Scientist: The target is the NlpC/P60 domain of the murein DD-endopeptidase MepS/murein LD-carboxypeptidase from Escherichia coli O157:H7.

Target sequence: VDVKSRIMDQYADWKGVRYRLGGSTKKGIDCSGFVQRTFREQFGLELPRSTYEQQEMGKSVSRSNLRTGDLVLFRAGSTGRHVGIYIGNNQFVHASTSSGVIISSMNEPYWKKRYNEARRVL

Starting minibinder: MKLRKKLLFLLDNKKAFLKFLKKDFKDDKEFAAANGDNIYEMAKRLEKLGASDKDIFKLYDQYLSLAVQDPDGGNFFKDYTDEEILEIVRRQ

Co-folded model of the target and the binder:
């Protein structure tokens, strides 16, 4: 079973679960919590709980070399990060504050403007 | 001066804090204008609860993380007491 299929299985299970700061369950989950659970449950890989720590994991990957399973990080200001999981075709799955667990496009102006870096942990 | 020490220092002067925030959010000036007072007031309330410079930095970092997704970002703390917010940021 390939990496994208495993991530899409997680998305199907978690789709629409609402955002909750500090959350890690179906009652509410935050962006880094969703990443942590996805990698633990689908890949047996323990990632740190916080976005701040996750941004240091694995190796840096350029936007042009993104592959399914890479962590994509977005930034506003000098700190603060939002994290999702790249699934190809400029799309990423993440827990969003407005819509819960959804798929969004990196080509949308909002996300394109805030793109910061990517990390490969697989 | 480290950012966490700078943030705590700036809480003594709201105008200075808001000026710093506008510079820090130069890529999203509307967010800074819409949310600056709320960030400051939350930080001041947590300071009164005994929040350290590390706690204030974590609040700032967490607020920025939420702000990445929502320019109107202040509403996601509406369901939390100040004590709950402090506990959440300390766990990060």
């Amino acid at each position: 079973v390939d990496v994208k299929s495993r991530i899409m299985d997680q998305y199907a299970d978690w789709k629409g679960v609402r955002y909750r700061l500090g959350g890690s369950t179906k009652k509410g989950i935050d962006c880094s919590g969703f990443v942590q659970r996805t990698f633990r449950e689908q890949f047996g890989l323990e990632l740190p709980r916080s976005t701040y720590e996750q941004q240091e994991m694995g190796k840096s990957v350029s936007r042009s070399n993104l592959r399914t399973g890479d962590l994509v990080l977005f930034r506003a200001g000098s700190t603060g990060r939002h994290v999702g999981i790249y699934i190809g075709n400029n799309q990423f799955v993440h827990a969003s504050t407005s819509s819960g667990v959804i798929i969004s496009s990196m080509n949308e102006p909002y996300w394109k403007k805030r793109y910061n870096e990517a990390r490969r942990v697989l | 001066m480290k950012l966490r020490k700078k943030l705590l220092f700036l809480l003594d002067n709201k105008k200075a804090f808001l000026k710093f925030l506008k510079k820090d959010f130069k890529d999203d000036k509307e967010f800074a204008a819409a949310n600056g007072d709320n960030i400051y007031e939350m930080a001041k309330r947590l300071e009164k609860l005994g929040a350290s410079d590390k706690d204030i930095f974590k609040l700032y970092d967490q607020y920025l993380s939420l702000a990445v997704q929502d320019p109107d970002g202040g509403n996601f703390f509406k369901d939390y007491t100040d004590e709950e917010i402090l506990e959440i940021v300390r766990r990060q």

Colleague: Every structure and outcome here rests on computer prediction, not measurement.

Scientist: The first design changes D to N at binder position 61. In helix 4, D61 rests against target T79 and hydrogen bonds to it and to the G80 backbone. Does the binder become less sticky?

Colleague: No, it is predicted to be about equally sticky, so the starting design remains the baseline. N61 keeps the bond to target T79, loses the one to G80 and touches Y52. The negative charge seems dispensable here.

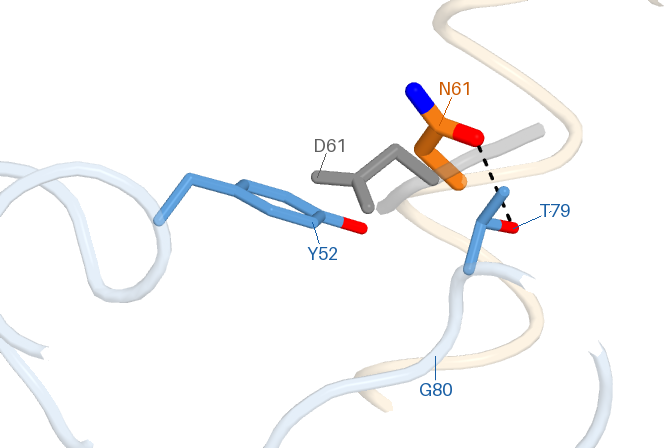
D to N at position 61, with the old side chain gray, the new one orange, and target Y52, T79 and G80 blue. Dashes in these pictures mark polar contacts in a single prediction; the text goes by what most predictions agree on, which may be fewer bonds.

Scientist: Next is Q to L at position 69. Q69 touches target H82, S96, T97 and W111, and hydrogen bonds with H82, T97 and Y110. Does this design bind more poorly, or not?

Colleague: Predicted binding is comparable, and Q69 stays. L69 lies against target Y19, H82 and T97, and its backbone bonds to T97. Nonpolar contact may make up for the lost amide bonds.

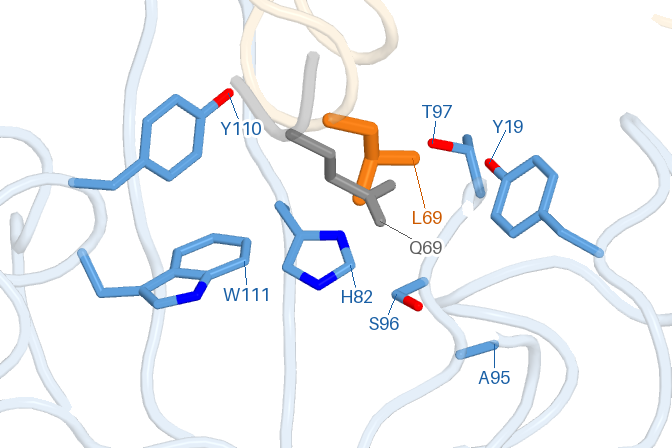
Q to L at position 69, with target Y19, H82, S96, T97, Y110 and W111.

Scientist: Now take D to T at position 24, D to R at 27, V to Y at 68 and Y to E at 80. D24 bonds to target S78, and the D27 backbone to target K113. V68 sits against target F74, R75, A76 and H82, while Y80 grazes target R20 and L21. Stronger or weaker than the baseline?

Colleague: Weaker, by prediction, so none is kept. The binder has no reliable placement from which to read contacts. Tyrosine may be too large for the valine's niche, but the mutations cannot be judged separately.

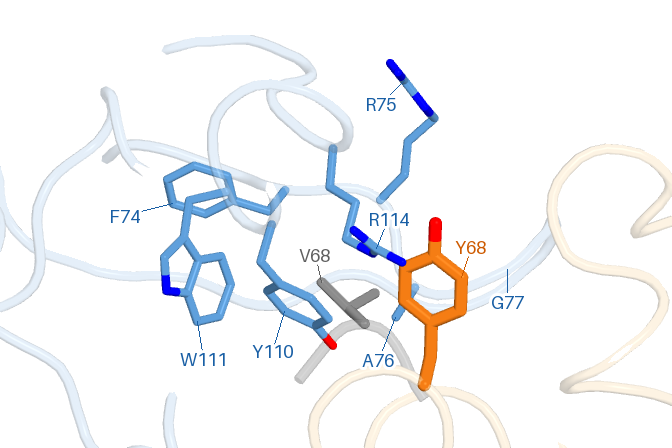
V to Y at position 68, with target F74, R75, A76 and Y110.

Scientist: Binder Q62, in helix 4, leans on target L21. Does Q to L at position 62 favor or disfavor binding?

Colleague: It does neither in the prediction, and the baseline stands. L62 still meets target L21, which suggests that a medium-sized side chain serves here whether polar or not.

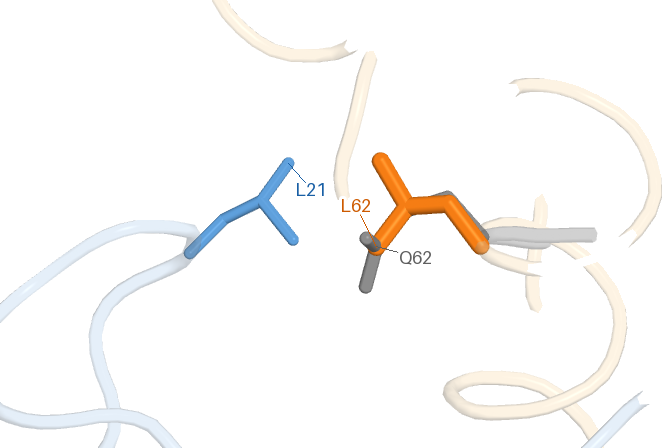
Q to L at position 62, beside target L21.

Scientist: In the loop after helix 4, binder D70 bonds through its backbone to target Y110. With D to G at position 70, is the binder less sticky?

Colleague: No, it is predicted to be stickier, and this becomes the baseline. G70 keeps the backbone bond, and binder F76 gains contact with target Y19, though some contacts elsewhere drop away. That bond needs no side chain, and glycine may let the loop turn more easily.

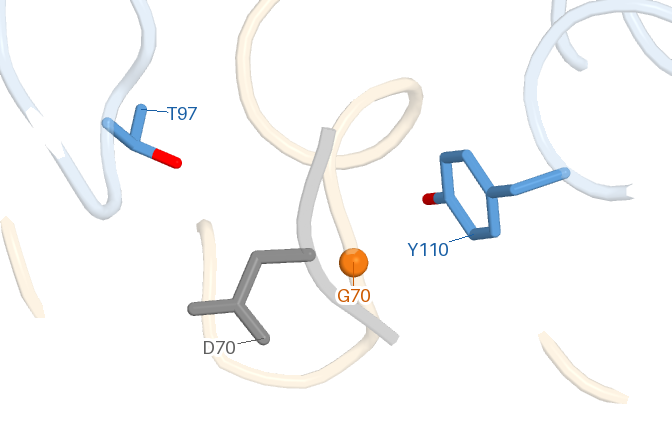
D to G at position 70, with target T97 and Y110.

Scientist: Binder F76, in helix 5, now lies against target Y19 and T97. Would you say F to Y at position 76 binds more poorly, or not?

Colleague: More poorly, according to the prediction, so F76 stays. The docking is too uncertain to show why. Possibly the added hydroxyl is crowded or buried without a partner.

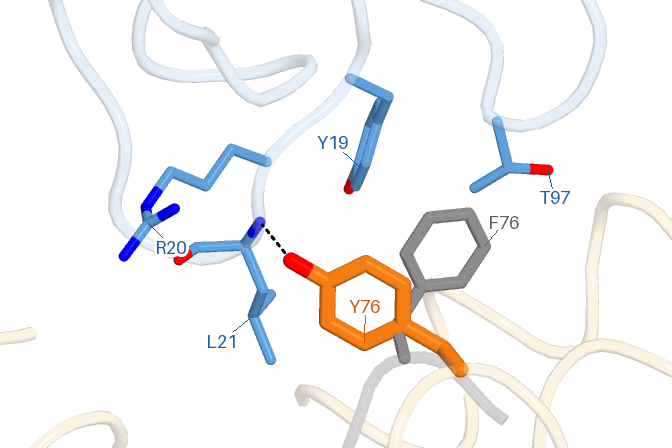
F to Y at position 76, with target Y19, R20, L21 and T97.

Scientist: Its neighbor F77 touches target L21. Does F to Y at position 77 make a stronger or weaker binder?

Colleague: A weaker one is predicted, and F77 stays. Y77 still touches target L21, but the salt bridge from binder D28 to target R114 disappears amid other shifts. A hydroxyl may suit this greasy contact poorly, although the contacts do not settle the cause.

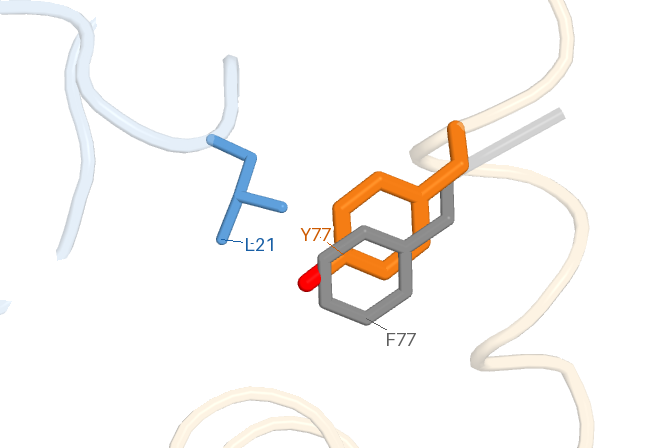
F to Y at position 77, beside target L21.

Scientist: Binder F9, in helix 1, has no consistent contact with the target. Comment on whether F to K at position 9 favors binding.

Colleague: It has no clear effect on predicted binding and is not carried forward. K9 also stays clear of the target, which probably explains why such a different side chain is tolerated.

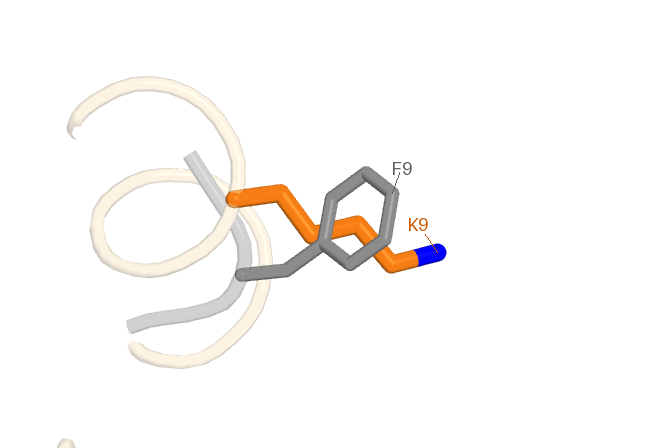
F to K at position 9, with no target residue near enough to draw.

Scientist: This design combines L to Q at position 3, D to H at 61, L to T at 66 and F to Q at 76. L3 brushes target S78 and T79, and D61 contacts target Y52, T79 and G80. L66 and F76 both meet target Y19, with F76 also reaching T97. Does the binder lose stickiness?

Colleague: Yes, it is predicted to be far less sticky, and the baseline holds. No trustworthy bound arrangement emerges. Putting polar groups in place of the nonpolar cover on target Y19 is a plausible cost, but no mutation is isolated.

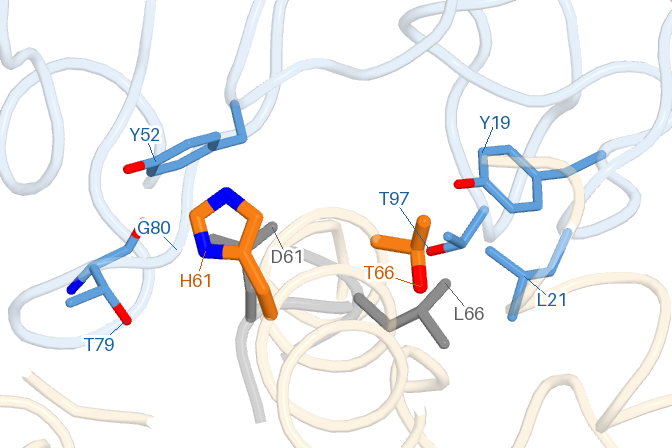
D to H at position 61 and L to T at 66, with target Y19, L21, Y52, T79 and G80.

Scientist: Binder N35, in helix 3, makes no lasting target contact. Is binding any poorer with N to H at position 35?

Colleague: No, computed binding is comparable, so N35 remains. H35 does not engage the target either, and the contacts gained and lost elsewhere appear to balance.

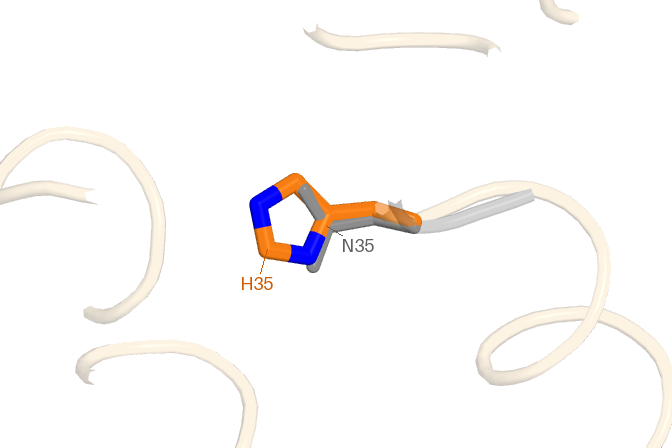
N to H at position 35, with the old binder overlaid on the new pose and no target residue close enough to show.

Scientist: Consider Y to H at position 60, Q to Y at 69, G to Y at 70 and F to I at 77. Y60 touches target T79, and Q69 touches target H82, S96 and T97. The Q69 and G70 backbones bond to target Y110, and F77 meets target L21. Stronger or weaker?

Colleague: Far weaker in the prediction, and all are dropped. The binder's position is uncertain. Adjacent tyrosines might crowd the end of helix 4 and its loop, though the other mutations could matter as much.

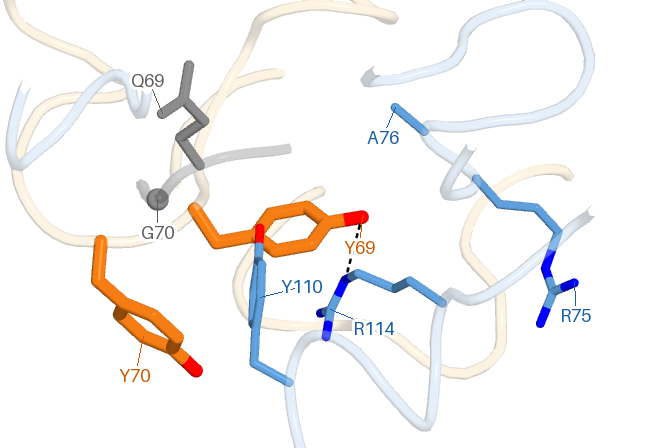
Q to Y at position 69 and G to Y at 70, with the old binder overlaid on the new pose near target R75, A76, Y110 and R114.

Scientist: Binder F25, in a loop, only skims target A76. Does F to L at position 25 favor or disfavor binding?

Colleague: It greatly favors predicted binding and gives us a new baseline. L25 settles against target A76, binder D24 regains target G77, and binder V68 reaches target R81, while some helix 4 contacts with target T79 and G80 are lost. Leucine probably fits this spot more closely than a rigid ring can.

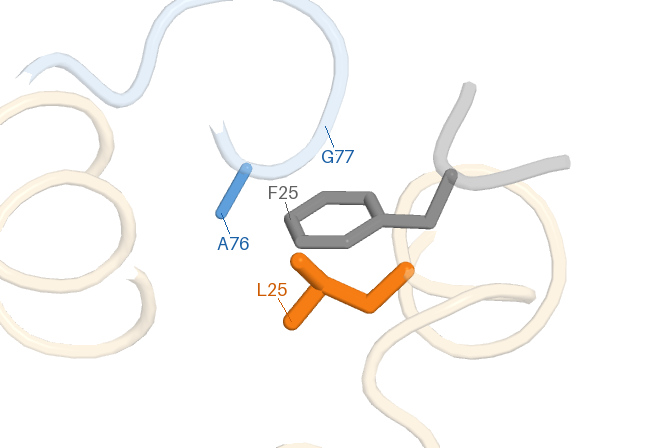
F to L at position 25, with target A76 and G77.

Scientist: Binder Y80, also in a loop, now lies along target R20 and L21 and hydrogen bonds to both. With Y to F at position 80, is the binder less sticky?

Colleague: No, it is modeled as about equally sticky, so the baseline is unchanged. F80 loses those bonds but still rests on both residues. The ring seems to matter more than its hydroxyl.

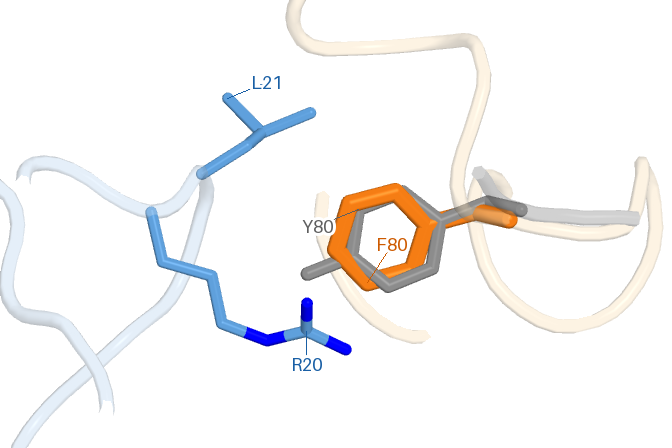
Y to F at position 80, with target R20 and L21.

Scientist: Now Y to F at position 80 comes with L to S at 8, D to S at 61 and G to A at 73. Y80 has the contacts just described, D61 touches and bonds to target T79, and binder L8 and G73 have no regular target partner. Does this bind more poorly, or not?

Colleague: It is predicted to bind slightly more strongly, and the whole set enters the baseline. S61 keeps a bond to target T79, F80 rests on target R20 and L21, and S8 and A73 remain off the interface. The contacts do not explain the small gain, and the position 80 mutation was neutral alone.

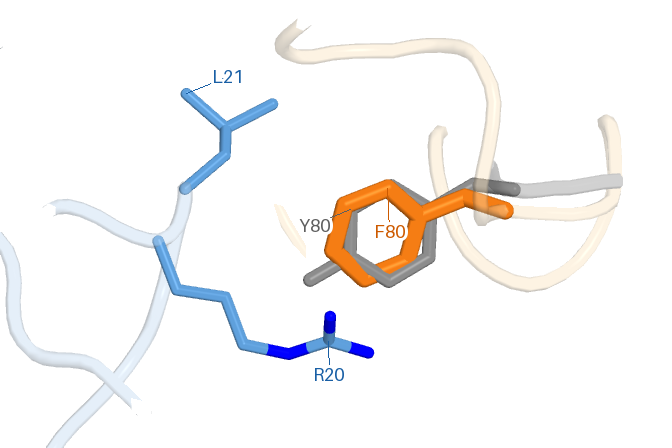
Y to F at position 80 in the combined design, with target R20 and L21.

Scientist: Binder Q62 still leans on target L21. Is the design with Q to W at position 62 stronger or weaker?

Colleague: Far weaker, as computed, so Q62 stays. W62 still touches target L21, and binder S65 even adds contacts with target G80 and R81, so the contacts offer no clear cause. Since leucine was tolerated, tryptophan's bulk may be the problem.

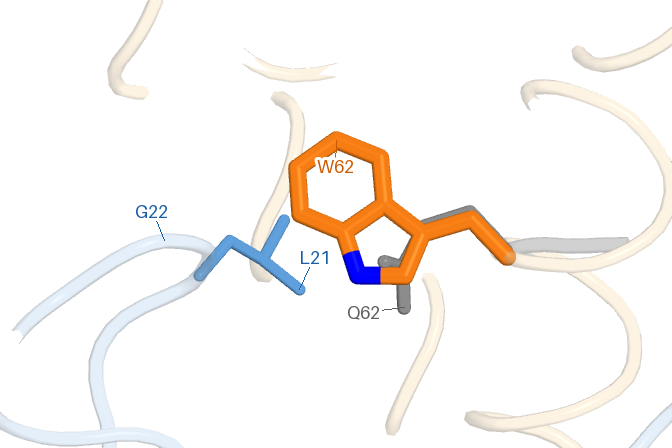
Q to W at position 62, with target L21 and G22.

Scientist: Take D to E at position 27, L to T at 64, A to M at 67 and I to V at 88. D27 is at the fringe of target K113 and R114, and L64 touches target G77. A67 grazes target A76 and Y110, and I88 meets target L21. Does the set favor or disfavor binding?

Colleague: It heavily disfavors predicted binding and is not kept. E27 bonds through its backbone to target K113, T64 bonds to target T79 and G80, and V88 retains target L21. M67 reaches target A76 and Y110, while binder L25 loses A76 and binder V68 loses target F74. Methionine may displace the useful L25 contact, but its effect is not isolated.

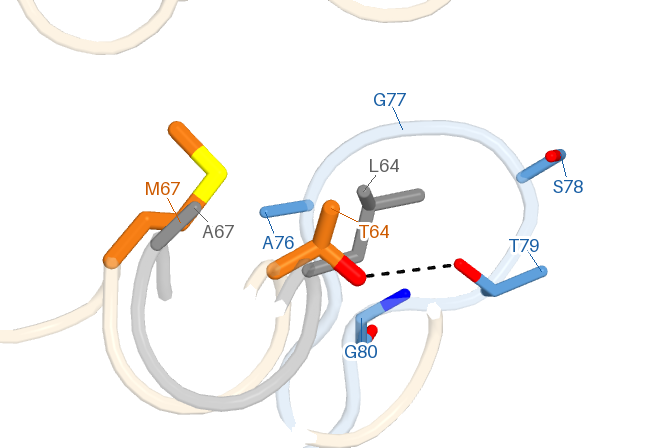
L to T at position 64 and A to M at 67, with target A76, G77, S78, T79 and G80.

Scientist: Which design is best overall?

Colleague: The one carrying D to G at position 70 and F to L at 25, plus the jointly introduced S8, S61, A73 and F80. Its interface is modeled with confidence, and it is predicted to bind far better than the start.

Its sequence is: MKLRKKLSFLLDNKKAFLKFLKKDLKDDKEFAAANGDNIYEMAKRLEKLGASDKDIFKLYSQYLSLAVQGPDAGNFFKDFTDEEILEIVRRQ

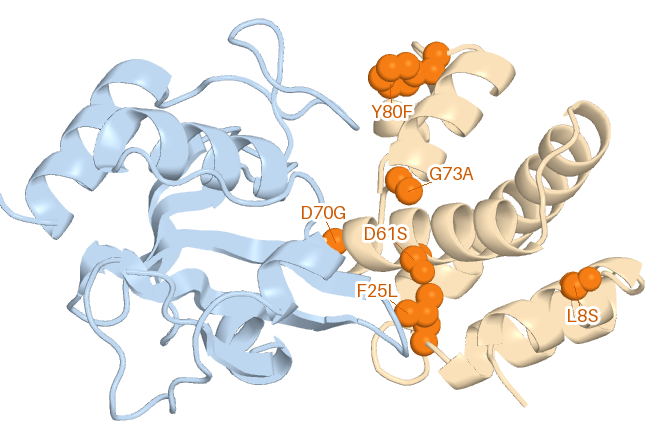
The whole final complex, with the target pale blue, the binder pale orange and side chains that differ from the start as orange spheres.

Scientist: What does this target want from a binder?

Colleague: The predictions favor nonpolar cover over target Y19 and L21, supplied by binder L66, F76, F77, F80 and I88. Phenylalanine is preferred to tyrosine at 76 and 77, while either serves at 80.

In helix 4, they favor keeping V68 against target F74 through A76 and H82. Glutamine or leucine works at 62 and 69, and position 61 accommodates a small polar side chain that bonds to target T79. In the binder's loops, the clearest preferences are leucine at 25 against target A76 and glycine at 70 beside target Y110. The best design also retains binder D24 bonded to target S78 and binder D28 paired with target R114.

The predictions argue against tryptophan at 62. Less certainly, because those mutations came in groups, they discourage polar residues at 66 and bulky ones at 67 through 70. Close fit appears to count for more than added bulk or extra hydrogen bonds.